How can an antibody grip a site where charged and oily groups lie side by side? On zebrafish Isthmin-1, a lysine-rich stretch adjoins helices bearing isoleucines and aromatic rings, so a binder must cover nonpolar surface without leaving nearby charges stranded.

Target: LFGVDTDSCERWMNCKSEFLKKYMSKVATDLPSCPCFYPTEVAYSTADVHDANTKRNFRWKDASGPKEKLEIYKPTARYCIRSMLTLESTTLAAQHCCYDDSMKLITRGKGAGTPNLISTEFSADLHYKVDILPWIICKGDWSRYNHARPPNNGQKCAENPQDE

Starting antibody Fv: VH: EVQLQQSGPGLVKPSQTLSLTCAISGDSVSSYNAAWNWIRQSPSRGLEWLGRTYYRSKWYNDYAVSVKGRITINPDTSKNQFSLQLNSVTPEDTAVFYCARDTIFGILDEYFDYWGQGTLVTVSS VL: DIVMTQSPDSLAVSLGERATINCKSSQSVLYSSDNKNYLAWYQQKPGQPPNLLIYWASTRESGVPDRFSGSGSGTDFTLTISSLQAEDVAVYYCQQYYSTPYTFGPGTKVEIK

Predicted structure:
């Protein structure tokens, strides 16, 4: 037999490549910080928000529709948004921010947004394989997974909520 | 190649429980890339999605409101099957029942690429 | 629930001629986040289960002949059979998979004139 393969999640978490490290660094400089409050304009159209850290404007669209499956992937979130790809984008990534019932950014826990290494605008299939499947392999444990993902609370929004 | 094979009785008395099974070959009921559905078809209602079971971080079920409370869909990983139980049936439940697989179950792919052969279930005394 | 309607109920078309089937949804099935229409088309022949033809409104399933094409967006969709063949006699259904419960149109029967 091939020997004992007791934790595919741990093997995935420990698997690193120089390409992935370089890509993650580019993503961190390419993505905006999450707004601290849900921009309600996205319920009807898109929102254009200036990001002081990157000195760029980013357009945001709603990511709260039924195809997002928030009940599975972000169970404490009520609203989510994603940053849109632009001509100025240097990666295929998209920022992902999720918000509670009071429209405040969820900064930790199961409902906190998870930056997408591959935007659904580019490829929903690749997004699934790169961003979602590892979470499934890790049986829904975002805490271990999120240590390897770019941050989204660069605005230093108030912590929300206490750990669930 | 994925194949779905249905089994179960074709006649059920009113108020009893309709029970069907769908055996899967060429794929696993616990596949990360699939969901397993039951759909029925009758002249009066047409095609009607009833519900599904699937595995992601745990087992999930989604049921149509029209049958919620009467329906149960269960996976059986040891036999590579999934089942339908529909309680308290009436003659209005008479239909051809199909099991079906969602195609690649990404975030956004939930159309049905493989179907079982169909089972006519008649509810009458 | 998203209600799906189809027109016509029945259609008779000469061999080699064009058949056009329309489908409407009571709500948009276009998701703005990915700009895709969550609409599928199925073919069903007597005594058989439905068979997938088209998904994402316009993408043909593998093995489906080029004469089948889908178009439309939002709430209005069309299945076109550009040159009807004898084996295309069937009932055609549209289906939304935007949100649960997934719902089907009532079907359009296509016959040879």
């Amino acid at each position: 037999l091939f020997g004992v393969d007791t934790d595919s999640c741990e093997r995935w978490m420990n698997c690193k490549s120089e390409f992935l490290k370089k890509y993650m660094s580019k993503v961190a400089t390419d993505l905006p910080s999450c707004p601290c409050f849900y921009p309600t304009e996205v319920a009807y159209s898109t929102a254009d928000v200036h990001d002081a850290n990157t000195k760029r404007n980013f357009r945001w669209k709603d990511a709260s529709g039924p195809k997002e499956k928030l009940e599975i992937y972000k169970p404490t979130a009520r609203y989510c948004i994603r940053s849109m790809l632009t001509l100025e984008s240097t990666t295929l990534a998209a920022q992902h921010c999720c918000y509670d019932d009071s429209m405040k950014l969820i900064t930790r826990g199961k409902g906190a947004g998870t930056p997408n290494l591959i935007s659904t605008e580019f490829s929903a299939d690749l997004h699934y394989k790169v961003d979602i499947l590892p979470w499934i392999i890790c049986k829904g444990d975002w805490s271990r997974y999120n240590h390897a993902r770019p941050p989204n609370n660069g605005q230093k929004c108030a912590e929300n909520p206490q750990d669930e | 190649e994925v194949q779905l094979q249905q089994s179960g009785p074709g006649l059920v008395k009113p108020s009893q429980t309709l029970s069907l099974t769908c055996a899967i070959s060429g794929d696993s009921v616990s596949s990360y890339n699939a969901a397993w559905n039951w759909i029925r078809q009758s002249p009066s209602r047409g095609l009607e999605w009833l519900g599904r079971t699937y595995y992601r971080s745990k087992w999930y079920n989604d049921y149509a409101v029209s049958v919620k409370g009467r329906i149960t869909i269960n996976p059986d990983t040891s036999k590579n099957q999934f089942s339908l139980q529909l309680n308290s049936v009436t003659p209005e439940d008479t239909a051809v029942f199909y099991c079906a697989r969602d195609t690649i179950f990404g975030i956004l792919d939930e159309y049905f690429d493989y179907w079982g052969q169909g089972t006519l279930v008649t509810v009458s005394s | 629930d998203i209600v799906m309607t189809q027109s016509p109920d029945s259609l008779a078309v000469s061999l080699g001629e064009r058949a056009t089937i329309n489908c409407k949804s009571s709500q948009s099935v276009l998701y703005s986040s990915d700009n895709k229409n969550y609409l599928a088309w199925y073919q069903q022949k007597p005594g058989q289960p439905p068979n997938l033809l088209i998904y994402w409104a316009s993408t043909r399933e593998s093995g489906v002949p080029d004469r089948f094409s889908g178009s439309g967006s939002g709430t209005d969709f069309t299945l076109t059979i550009s040159s009807l063949q004898a084996e295309d006699v069937a009932v055609y259904y549209c289906q939304q998979y935007y949100s649960t419960p997934y719902t089907f149109g009532p079907g359009t029967k296509v016959e040879i004139k």

Numbering is sequential along each chain; antibody residues are marked VH or VL, and unmarked residues belong to the target. Initially, VH Glu110 formed salt bridges with Lys67 and Lys69, VL tyrosines surrounded Lys67, and CDR-H2 lay against Ile72, Trp135 and Ile136. Each design was made from the best so far, called the template. All structures and outcomes were computed from models of the interface, not measured.

## Design 1: CDR-H2 and H3 charges

VH R52Y + L108E + E110Y greatly reduced predicted binding. No reliable pose emerged, leaving the new contacts unknown. Removing the VH Glu110 salt bridges was a plausible cause, but could not be separated from the other mutations.

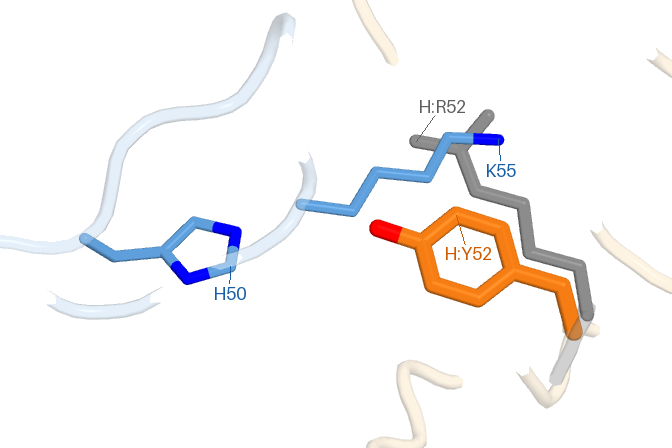
VH R52Y near target His50 and Lys55, with the old binder overlaid on the new pose (old side chain gray, new orange, target blue). Here and below, any dashes link polar atoms that lie close in one sampled model; the text goes by what most predictions agree on, which may be fewer bonds.

## Design 2: Lysines and a valine

VH R52K + I107V + D109K slightly improved predicted binding and became the template. VH Lys52 kept a positive charge near Lys69, VH 107 moved from Ile132 to Ala124, and VH 109, previously unengaged, grazed Asp125. Reversing the charge near that acid may have helped.

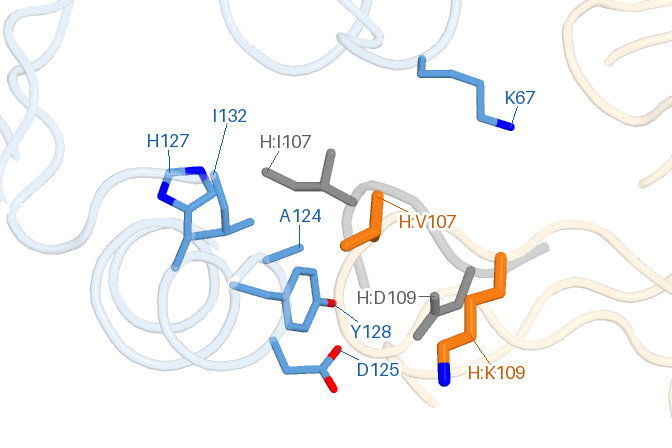
VH I107V + D109K with target Ala124, Asp125 and Ile132.

## Design 3: Both CDR3 loops

With VH I104T + K109D and VL T100Y, predicted binding was essentially unchanged. VL Tyr100 gained a hydrogen bond to Lys69, while the mutated VH positions lost their faint contacts with Tyr128 and Asp125. Gains and losses perhaps cancelled.

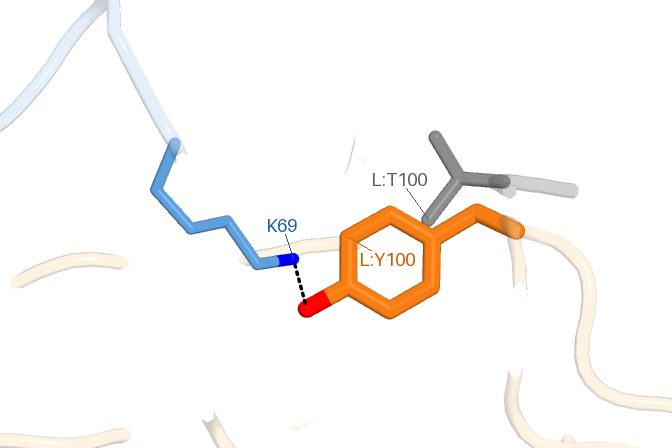
VL T100Y beside target Lys69.

## Design 4: Aspartate at VH 107

VH V107D was expected to enhance affinity greatly, and was carried forward. Valine had rested against Ala124; aspartate lay against Lys69, hydrogen-bonded to Tyr73 and made a backbone hydrogen bond with Lys67. VH Lys109 also gained a salt bridge to Asp125. An acid probably suited these lysines and the tyrosine hydroxyl better than a hydrocarbon could.

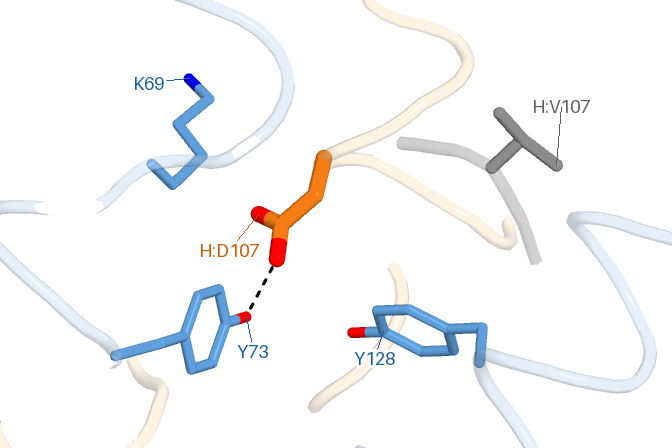
VH V107D with target Lys69, Tyr73 and Tyr128, the old binder overlaid on the new pose.

## Design 5: Arginine in CDR-L1

VL S32R left predicted affinity about the same. Serine's backbone hydrogen bond with Lys61 gave way to bonds from arginine to the backbone of Val42, Ala43 and Ser45. Lost VH contacts with Leu133, Ile136 and Lys67 may have offset this longer reach.

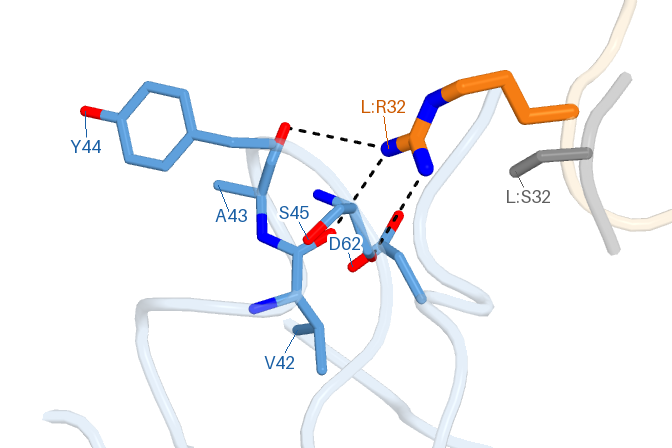
VL S32R with target Val42, Ala43 and Ser45.

## Design 6: CDR-H3 rings and VL loops

VH F105Y + L108F with VL N35D + S99T gave a slightly better predicted binder, the next template. VH 108 shifted from Ala124 to Lys67, and the previously idle VL 35 formed a salt bridge with Lys61. VH 105 gave up packing against Lys129 and only brushed Tyr128, while VL 99 stayed on Pro66. No mutation could be credited alone.

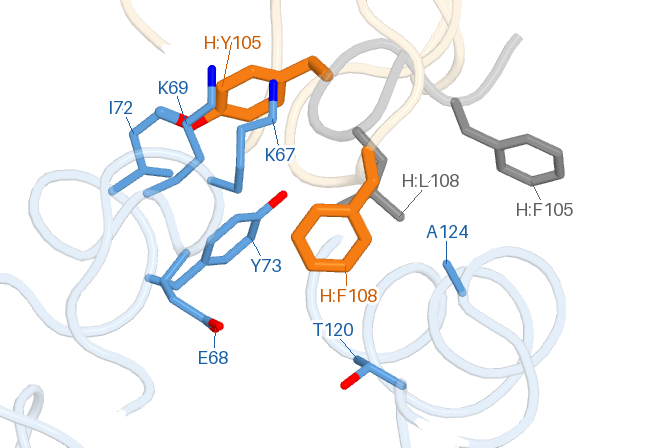
VH F105Y + L108F near target Lys67, Lys69 and Ala124, the old binder overlaid on the new pose.

## Design 7: Asparagine and methionine

Predicted binding hardly moved with VH S57N + F108M. VH 57 added Gly140 to its Trp135 contact, and VH 108 added Ala124 to Lys67. However, VH Arg56 lost a hydrogen bond to Tyr128, possibly balancing the extra packing.

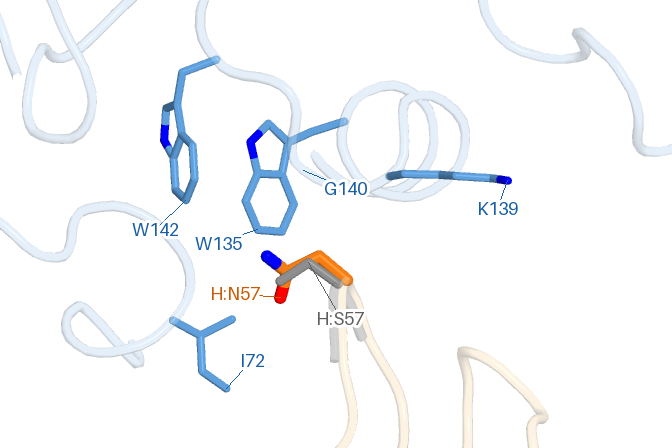
VH S57N with target Trp135, Lys139 and Gly140.

## Design 8: Serine and tryptophan

VH D107S + F108W produced a far poorer predicted binder. In the template, VH Asp107 now only skimmed Lys67 and Tyr128, and VH Phe108 leaned on Lys67; the mutant could not be placed with confidence. Losing the acid may have mattered, although the larger ring arrived with that change.

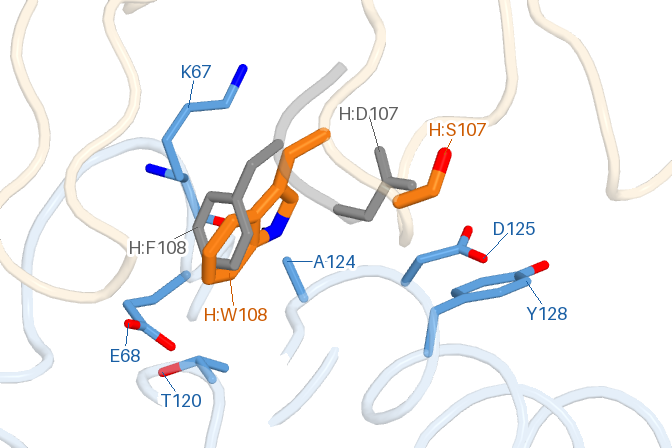
VH D107S + F108W near target Lys67, Ala124 and Tyr128.

## Design 9: Replacing two tyrosines

Predicted affinity was lower with VH Y60V and VL Y102W. VH Val60 still met Ile72, but presumably covered it less well than a ring. VL 102 merely exchanged a marginal contact with Lys69 for one with Lys67, and VH Tyr32 lost Leu133.

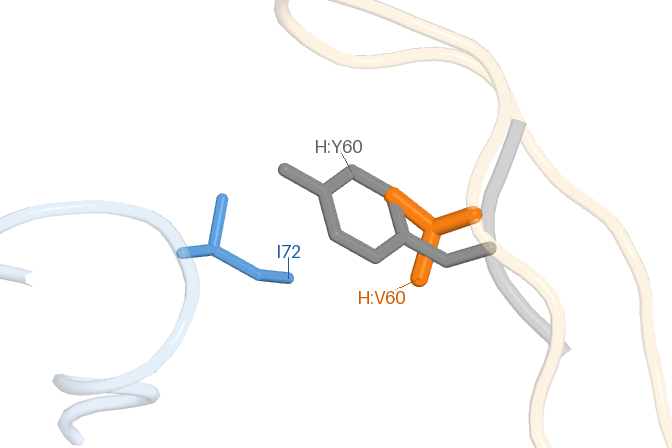
VH Y60V against target Ile72.

## Design 10: Ring and acid placement

VH I104W + F108E was expected to reduce affinity. VH 104, formerly just touching Tyr128, now packed against Lys69 and Ile72. VH 108, however, traded its Lys67 packing for a position near Asp125, where repulsion between carboxylates may have outweighed that gain.

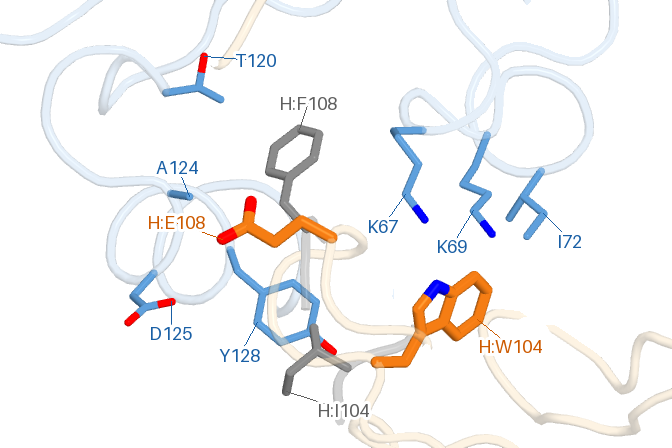
VH I104W + F108E with target Lys67, Lys69, Ile72 and Asp125.

## Design 11: Glutamates and tryptophan

VH T103E + D107E + F108W improved predicted binding and became the template. Where phenylalanine had simply leaned on Lys67, VH Trp108 made a backbone hydrogen bond with it and packed against Lys69, Ile72 and Tyr73. VH 107 settled on Ala124, while VH 103 still had no stable contact. The broad indole seemed suited to this mixed surface, though Design 8 suggested that it depended on its neighbours, perhaps an acid at VH 107.

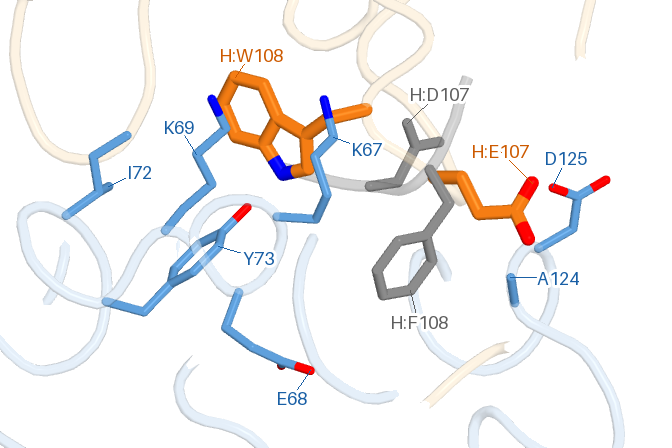
VH D107E + F108W with target Lys67, Lys69, Ile72, Tyr73 and Ala124.

## Design 12: Small polar exchanges

VH S57N + E107D with VL D34N made no appreciable difference to predicted affinity. VH Asn57 reached beyond Trp135 to Lys139 and Gly140, the shorter VH Asp107 nearly lost Ala124, and VL 34 remained unengaged. Reduced CDR-H2 packing on Trp135 and Ile136 may have cancelled any benefit.

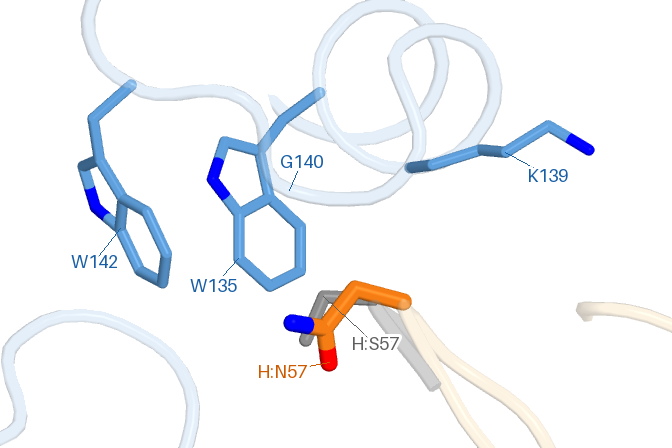
VH S57N beside target Trp135, Lys139 and Gly140.

## Design 13: Aspartate and tyrosine

For VH E107D with VL D34Y, predicted affinity was much lower. VH 107 moved from Ala124 to Lys69, VL Tyr34 newly engaged Lys67 and Thr120, and CDR-H2 lost packing on Trp135 and Ile136. Because Design 12 had tolerated VH E107D, the tyrosine, alone or in this combination, was the likelier cause.

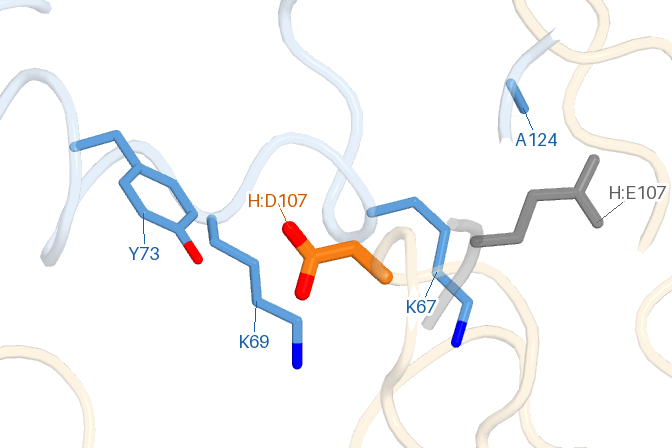
VH E107D with target Lys67, Lys69, Tyr73 and Ala124.

## Design 14: Tyrosine at VH 57

VH S57Y reduced predicted binding. The ring kept serine's Trp135 contact and added Lys139 and Gly140, but VH Tyr32, VH Tyr55 and VH Arg56 lost Leu133, Ile136 and Ile72, respectively. Its bulk apparently disturbed the surrounding nonpolar packing.

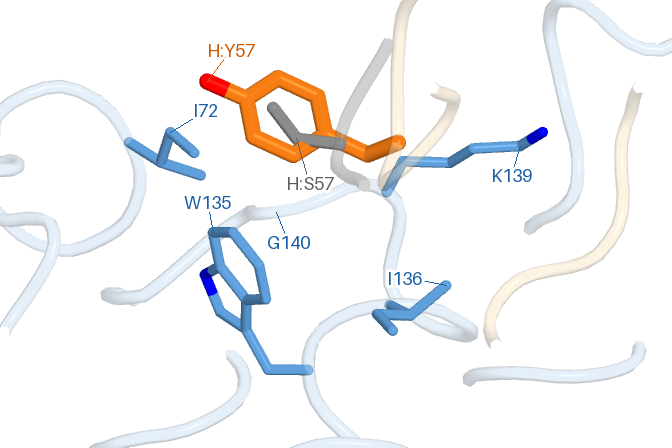
VH S57Y with target Ile72, Trp135, Ile136, Lys139 and Gly140.

## Design 15: Glutamate at VH 57

Predicted binding was practically unchanged by VH S57E. Glutamate likewise extended from Trp135 to Lys139 and Gly140, but formed no salt bridge. Nearby VH residues picked up Leu1 and Phe2, while VL Tyr102 lost its hydrogen bond to Lys69, perhaps an even exchange.

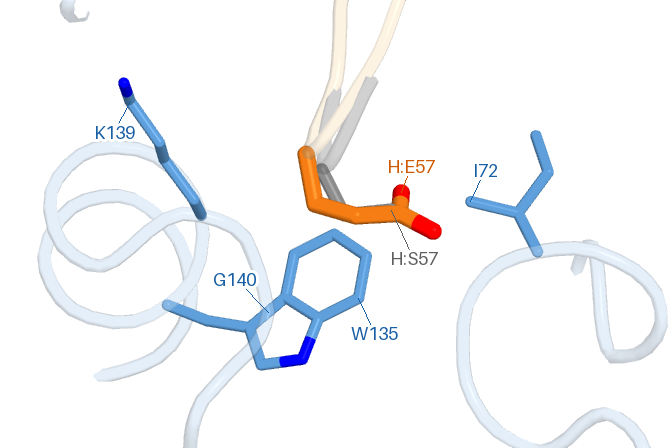
VH S57E with target Trp135, Lys139 and Gly140.

## What the predictions favored

Design 11 was the best overall, a far better predicted binder than the start, with a confidently modelled interface. It carried VH R52K + T103E + F105Y + I107E + L108W + D109K and VL N35D + S99T.

Final antibody: VH: EVQLQQSGPGLVKPSQTLSLTCAISGDSVSSYNAAWNWIRQSPSRGLEWLGKTYYRSKWYNDYAVSVKGRITINPDTSKNQFSLQLNSVTPEDTAVFYCARDEIYGEWKEYFDYWGQGTLVTVSS VL: DIVMTQSPDSLAVSLGERATINCKSSQSVLYSSDDKNYLAWYQQKPGQPPNLLIYWASTRESGVPDRFSGSGSGTDFTLTISSLQAEDVAVYYCQQYYTTPYTFGPGTKVEIK

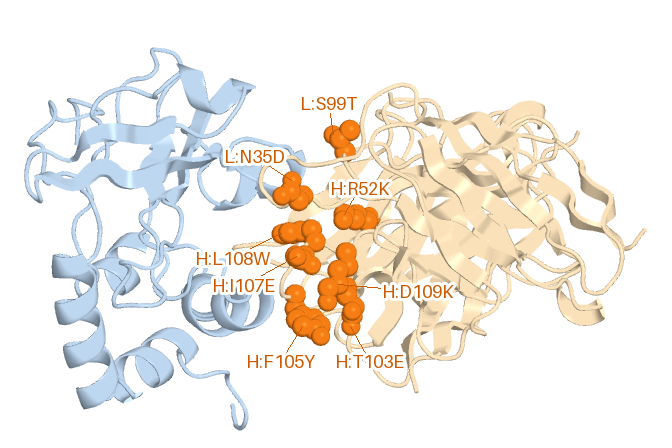
The final complex, with the target pale blue, the binder pale orange and side chains differing from the start as orange spheres.

The predictions favored acids and aromatic rings around Lys67 and Lys69: carboxylates can pair with lysine's charged tip, while rings cover its hydrocarbon stem. VH Glu110 supplied the salt bridges, and VH Trp108 with VL Tyr31, VL Tyr38 and VL Tyr98 supplied the packing. An acid at VH 107 gave the only gain traced to a single mutation, although its contacts varied between models.

On the helices, the favored design kept VH Tyr54 and VH Tyr60 on Ile72, VH Tyr32 and VH Tyr55 on Ile136, and VH Arg56 across both patches. VH 57 accepted serine, asparagine or glutamate, but tyrosine was disfavored. Less certainly, since the mutations came in groups, the predictions argued against removing the acid at VH 107 or VH 110, placing one at VH 108, shrinking VH Tyr60 or adding a ring at VL 34. New contacts at the rim brought no predicted benefit when established ones were given up.